Scientist: The target is the major membrane immunogen, a membrane-anchored lipoprotein from Polynucleobacter, or possibly one domain of it: MNKYTILIMLFSTCLIAACSKSDNTKLSAEKSLELSKKCSDQSIIAFKQLGFKVGTTDFYENHYNNKLNKCFILIQSPIATASANKQLIDAFELKSYAYWEVRFDNKKLENAFQVCEITIPNEPKKLCKSADDFDKFVSAYMNE

The starting binder is a nanobody, numbered sequentially along its chain: EVQLVESGGGLVQAGGSLRLSCVASGITISNNFLAWYRQPPGNERDWVATIFKTGTIYADSVKGRFTVSRDNAKNTLYLQMNSLEPEDTATYYCWDYYNLIWGQGTLVTVSS

Predicted complex (target, then binder):
Amino acid sequence: MNKYTILIMLFSTCLIAACSKSDNTKLSAEKSLELSKKCSDQSIIAFKQLGFKVGTTDFYENHYNNKLNKCFILIQSPIATASANKQLIDAFELKSYAYWEVRFDNKKLENAFQVCEITIPNEPKKLCKSADDFDKFVSAYMNE
Amino acid sequence: EVQLVESGGGLVQAGGSLRLSCVASGITISNNFLAWYRQPPGNERDWVATIFKTGTIYADSVKGRFTVSRDNAKNTLYLQMNSLEPEDTATYYCWDYYNLIWGQGTLVTVSS
């Protein structure tokens, strides 16, 4: 009786240590998946709250940024006759981090112009120089 | 430094097919909004199609006959034109919404 009881306790201690390492790795992976799912769910809510409609030419990508612990939505709105734009937004707080737009008339493309703004909350607004600068800025948020 | 170069234009019989190319340099076409436009002789420029990351949209006059595609490895945009009609005669241009530029154009002539 005492031999089996002692052996069971020793196995339990060893298993707890091994399970603790495996459980921590599994828990970290499960937490990451949970955060990504929450971000995905919130992103469609944010998309609709911002006035965009599913099933149109407007679309989005979402990403949970682990360094910032924030859910970002990158919305793209291609309008063939008047404008196209991209917006980087915090999907929960609905705060804009960057905005790029081109406005045009299909008959007068020489009058087309761009707007490019970096609008990180609690920082002064800055103008970006180009669509390439916008994409580089956004990449830091959407790929971390 | 950004350039768009259209090619593949020529003379074709009505009902025929032609494939246009737009080779880009100084940009990466997979990240950009790009379009095909055309200018009929003596007329204003008309929008043909726009390609973006997740799809393509077409003018009603070319739907079902024209198809836009891209080859990201060659940084090239294509316009496949089928069932060509004399009304498709025009100089065809590609347009980059990001840099607000177009190329020199390529002439397509559709004879009856």

Where do they meet?

Colleague: Mostly on the target's strands and loops. The site includes T57 and F59, the stretch from Q76 to K86, and a largely hydrophobic patch around W100, V102, F104, L109 and A112 to Q114. Nothing is measured in a lab; all structures and outcomes are computed. Each step mutates the incumbent, the best binder so far.

Scientist: Take L100→Y in CDR3. The leucine lies against target V102, A112, F113 and Q114.

Colleague: Predicted binding is far weaker, with no reliable pose. That patch probably cannot accommodate a large, rigid ring.

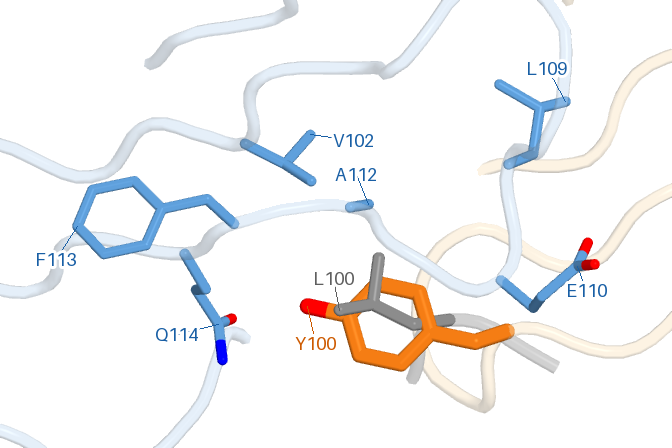
L100→Y near target V102 and A112 to Q114, with the old side chain gray, the new one orange and target residues blue. Throughout, dashed lines are the polar contacts of just the one model drawn; some don't hold up in repeat predictions, and the text doesn't count them.

Scientist: What about F52→I in CDR2, where the ring touches target F59 and P78?

Colleague: It scores below the incumbent. Isoleucine keeps P78 but loses F59, suggesting that it takes a broad ring to span both.

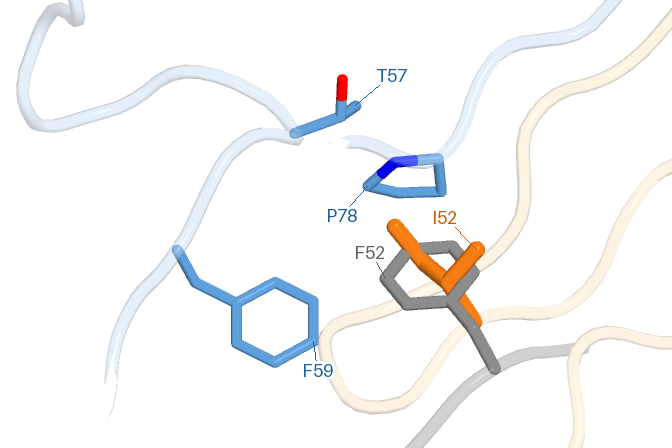
F52→I beside target T57, F59 and P78.

Scientist: And I57→L + Y97→W + Y98→A? I57 touches target T57 and A80, and Y97 meets V102 and F104. Y98 contacts K86, W100 and A131, with hydrogen bonds to K86 and, through backbone, Q114.

Colleague: Predicted affinity is lower, and the binder's placement is uncertain. Removing the well-connected Y98 ring could be costly, but no single mutation can be blamed.

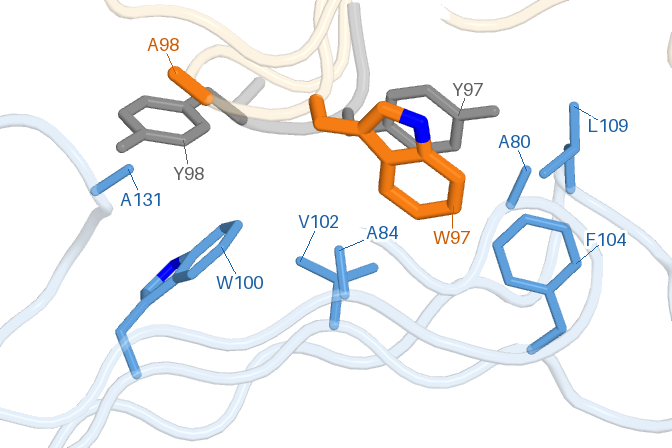
Y97→W + Y98→A near target A84, W100, V102 and F104.

Scientist: How does N32→H + T54→S + G55→A fare? Of these, only T54 steadily touches the target, at F59.

Colleague: Predicted binding is stronger, making this the incumbent. A55 takes over the contact with target F59, while H32 and S54 have no steady partner. Binder F33 gains target S77, and F52 loses P78. The new methyl may suit F59's ring, though the three effects are inseparable.

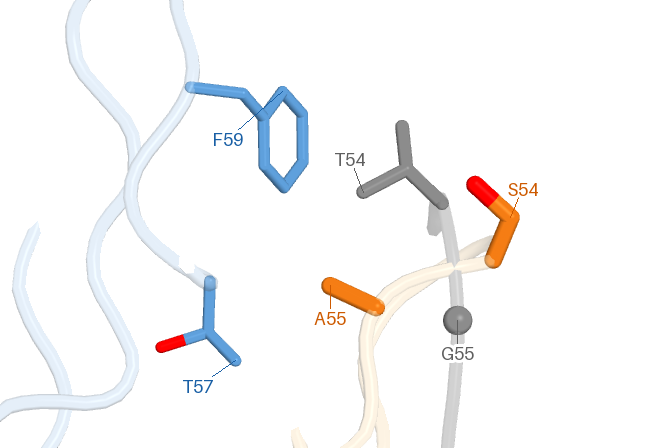
T54→S + G55→A beside target T57 and F59.

Scientist: Consider Y97→V. The tyrosine now rests on target S83, A84 and V102.

Colleague: That is predicted to destabilize the complex. Valine retains only V102, presumably too short to cover the rest, and new contacts elsewhere do not compensate.

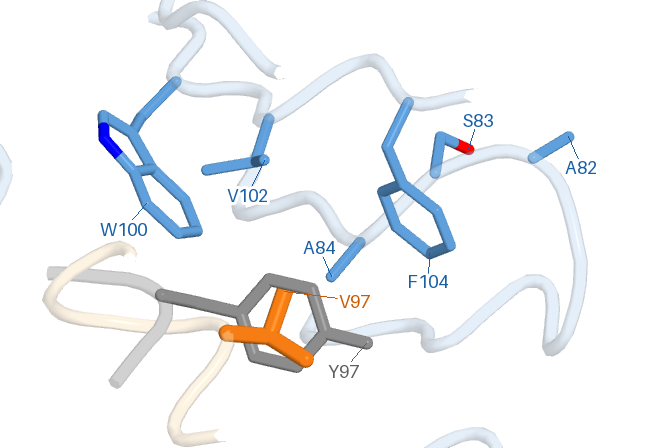
Y97→V near target S83, A84 and V102.

Scientist: What of F33→P in CDR1? The phenylalanine touches target Q76, S77, P78, A84, K86 and W100.

Colleague: It scores above the incumbent and replaces it. Proline touches only P78, but binder Y37 gains hydrogen bonds to the target backbone at A80 and A82. A few contacts disappear, including the salt bridge from binder K53 to target E61. Perhaps a smaller, stiffer residue lets the framework settle against that backbone.

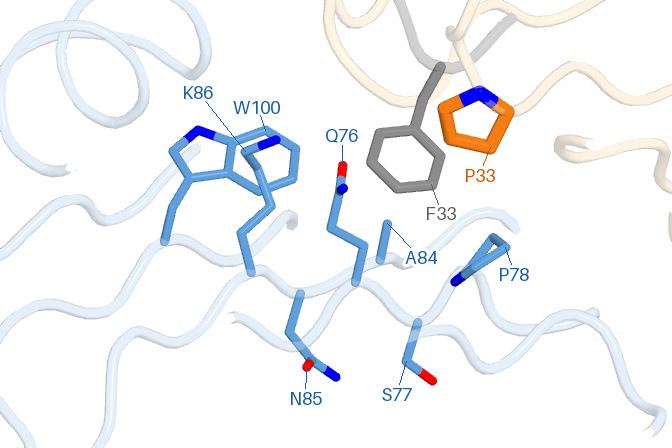
F33→P near target Q76 to P78, A84, K86 and W100.

Scientist: Then P33→M + F52→G + Y98→L? P33 meets target P78, and F52 covers T57, F59, Q76 and P78. Y98 hydrogen-bonds to Q76 and touches K86, W100 and A131.

Colleague: Predicted affinity is much lower, and no dependable pose emerges. Losing two aromatic rings probably strips away too much packing, though methionine may contribute too.

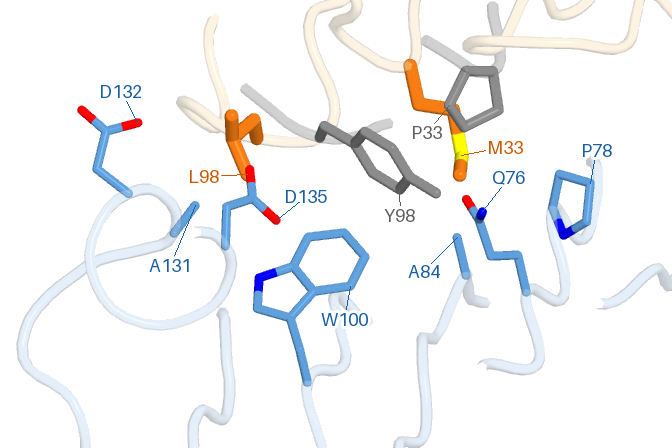
P33→M + Y98→L near target Q76, P78, W100 and A131.

Scientist: What happens with K53→R + T56→S + I57→V in CDR2? K53 touches target F59, T56 has no steady partner, and I57 touches target T57.

Colleague: The trio is predicted to stabilize the complex and becomes the incumbent. R53 stays on F59, S56 grazes target T57, and V57 reaches target T56 as well as T57. Binder A55 loses F59, and Y97 loses I79. Arginine's flat guanidinium may suit an aromatic neighbor, but its share of the gain is unknown.

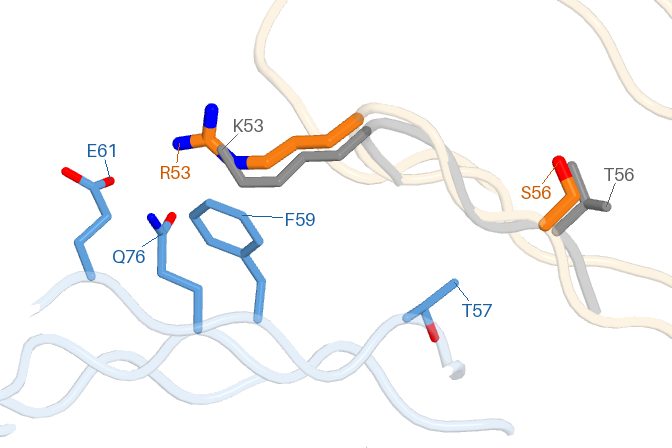
K53→R + T56→S near target T57, F59 and E61.

Scientist: In CDR3, W95 touches target A82 and F104 and hydrogen-bonds to the A82 backbone. What does W95→I do?

Colleague: It scores far below the incumbent. Isoleucine touches F104 and L109 but cannot donate that bond, and binder L100 loses target A112 and F113. The indole seems both to anchor the loop and to position its neighbors.

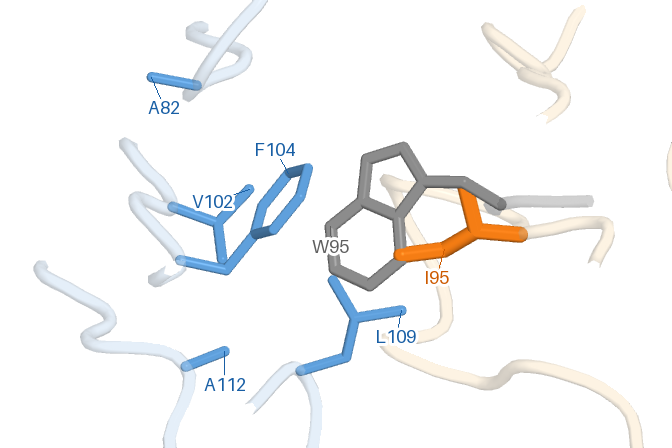
W95→I near target A82, F104 and L109.

Scientist: How about R53→K + A55→G + S56→T? R53 lies on target F59, A55 touches target T57, and S56 just brushes it.

Colleague: Predicted binding is much weaker. The pose shifts, K53 and T56 have no steady contacts, and G55 only skims F59. Binder P33 and Y97 both lose target P78, despite new hydrogen bonds elsewhere. These CDR2 positions may jointly set the binder's orientation.

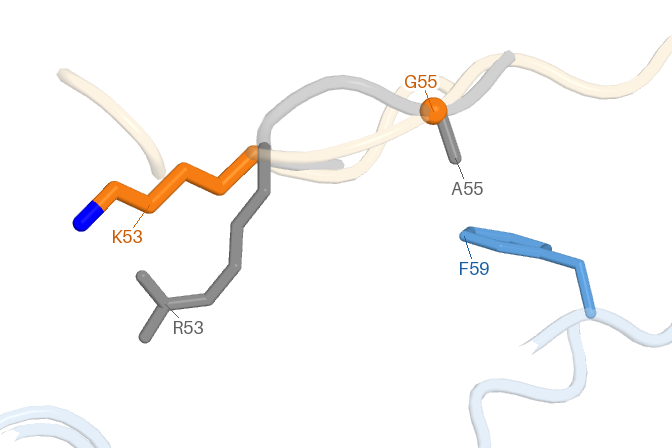
R53→K + A55→G near target F59, with the old binder laid onto the new pose.

Scientist: And R53→K + S56→D + L100→V? R53 and S56 sit as before, and L100 touches target V102, A112, F113 and Q114.

Colleague: Predicted affinity is lower. K53 keeps F59 and forms a salt bridge with target E61, while D56 has no steady partner. V100 loses A112 and F113, and binder Y37 loses its bond to A80. Lost packing may outweigh the added charge pairing.

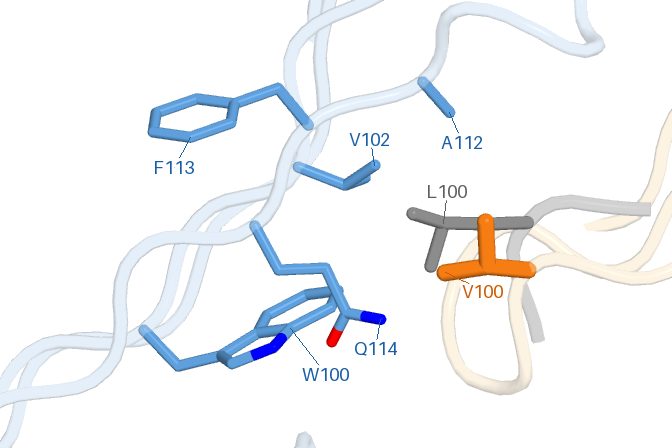
L100→V near target V102 and A112 to Q114.

Scientist: Take Y97→L. The tyrosine now touches target P78, A82, S83 and A84, and hydrogen-bonds to the I79 backbone.

Colleague: That is predicted to destabilize the complex greatly. Leucine keeps only P78 and A84, and the bond is gone. Binder T50, Y98 and L100 each lose a contact too. Hydrophobicity alone appears insufficient here.

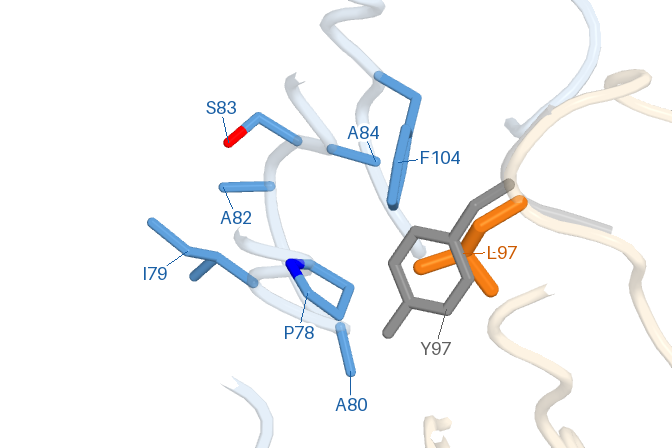
Y97→L beside target P78, I79 and A82 to A84.

Scientist: What about F52→M, replacing the ring that covers target T57, F59, Q76 and P78?

Colleague: It scores well below the incumbent, by a large margin, and cannot be placed reliably. Together with the isoleucine result, this suggests a need for a flat aromatic surface.

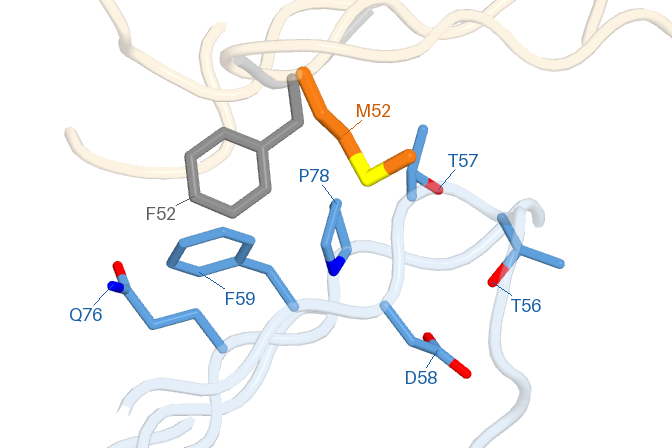
F52→M near target T57, F59, Q76 and P78, with the variant laid onto the earlier design's pose.

Scientist: Binder T50 touches target T57 and P78. How does T50→I fare?

Colleague: Predicted binding is far weaker. Isoleucine keeps P78 and trades T57 for A80. So modest a swap hardly explains the drop, though added bulk or the lost hydroxyl may matter.

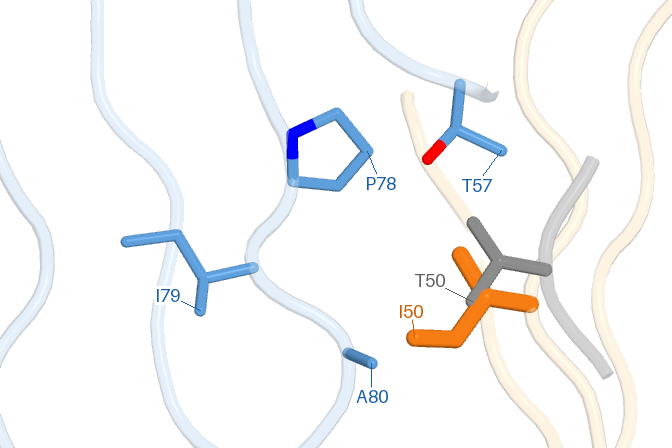
T50→I beside target T57, P78 and A80.

Scientist: And R53→K + V57→I + L100→M? R53 meets target F59, V57 meets target T56 and T57, and L100 touches V102 and A112 to Q114.

Colleague: The combination scores below the incumbent. K53 keeps F59, I57 loses target T56, and M100 adds target W100 to leucine's partners. The contacts give no clear cause. Each return to lysine at 53 accompanies a loss, but always alongside other mutations.

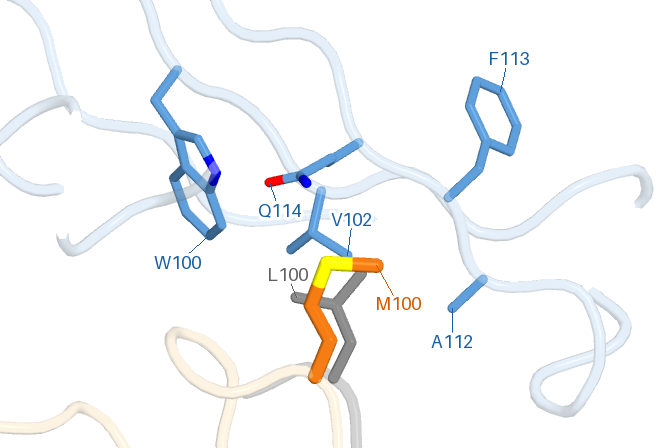
L100→M near target W100, V102 and A112 to Q114.

Scientist: What does Y97→E do, given tyrosine's contacts with target P78 and A82 to A84, and its bond to the I79 backbone?

Colleague: Predicted affinity is lower, though less sharply than with leucine. Glutamate retains P78, A84 and a bond to I79, and trades A82 and S83 for target W100. Binder Y37 and Y98 each lose a hydrogen bond. A polar tip may recover part of tyrosine's role without supplying the ring's coverage.

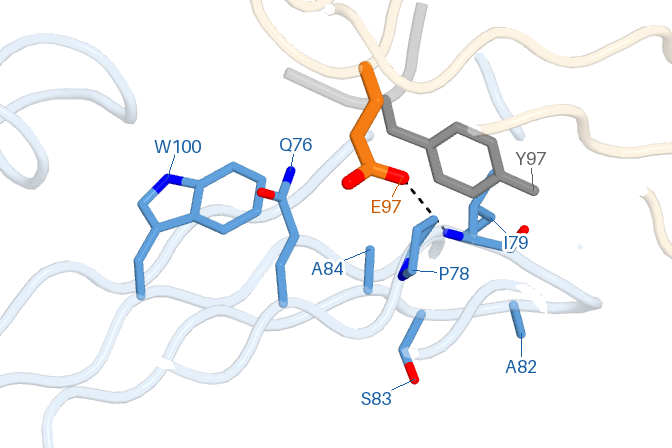
Y97→E near target P78, I79, A82 to A84 and W100.

Scientist: Consider T50→R, at the threonine against target T57 and P78.

Colleague: Predicted binding is much weaker, without a trustworthy pose. Both larger replacements fare badly, so space here is probably tight.

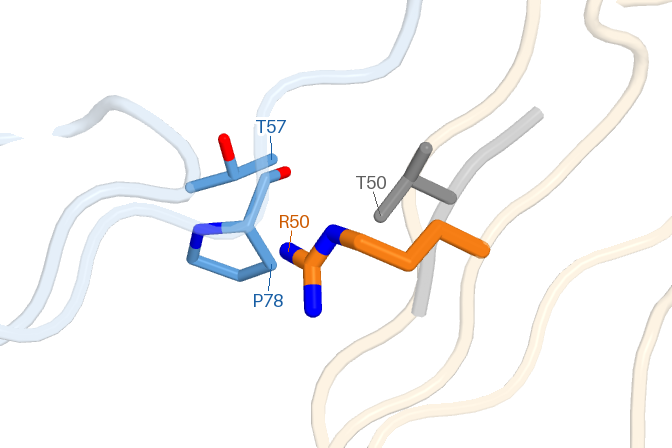
T50→R beside target T57 and P78.

Scientist: And R53→F, where arginine lies on target F59?

Colleague: It scores far below the incumbent, and its placement is unresolved. A ring might seem a natural partner for F59, but with target E61 and Q76 nearby, a flexible, charged side chain may fit better.

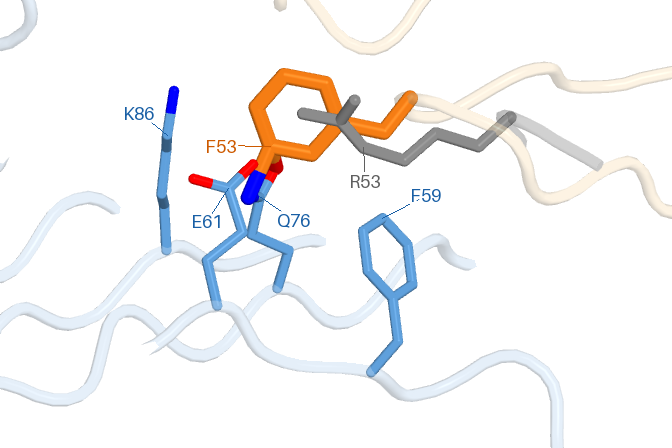
R53→F near target F59, E61, Q76 and K86.

Scientist: Which design comes out best overall?

Colleague: The one carrying N32→H + F33→P + K53→R + T54→S + G55→A + T56→S + I57→V. It has a confidently modelled interface and far stronger predicted binding than the start: EVQLVESGGGLVQAGGSLRLSCVASGITISNHPLAWYRQPPGNERDWVATIFRSASVYADSVKGRFTVSRDNAKNTLYLQMNSLEPEDTATYYCWDYYNLIWGQGTLVTVSS

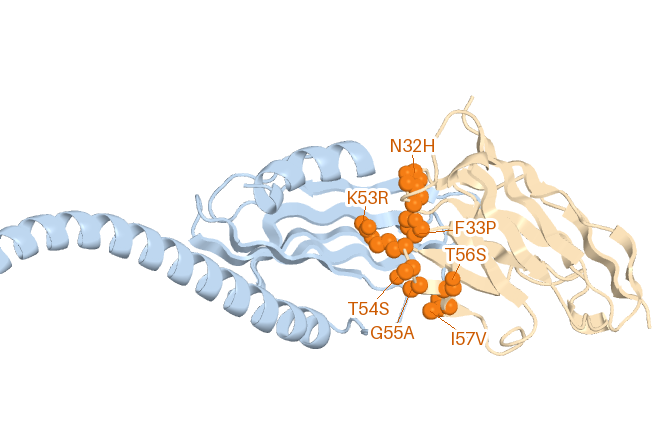
The final complex, with the target pale blue, the binder pale orange and side chains that differ from the start as orange spheres.

Scientist: So what does this target want from a binder?

Colleague: The predictions favor side chains that both pack against the target's P78 to A84 stretch and hydrogen-bond to its backbone, as binder Y37, W95 and Y97 do. They favor phenylalanine at 52, spanning target F59 and P78, and leucine at 100, against V102 and A112 to Q114. Binder Y98 also seems worth keeping, though it is never changed alone.

Around these anchors, they favor compact residues: proline at 33, threonine at 50 and, as a group, small side chains at 54 to 57 beside arginine at 53. They disfavor aliphatic replacements at 52, 95 and 97, extra bulk at 50, phenylalanine at 53 and tyrosine at 100. An added contact or salt bridge does not by itself raise predicted affinity.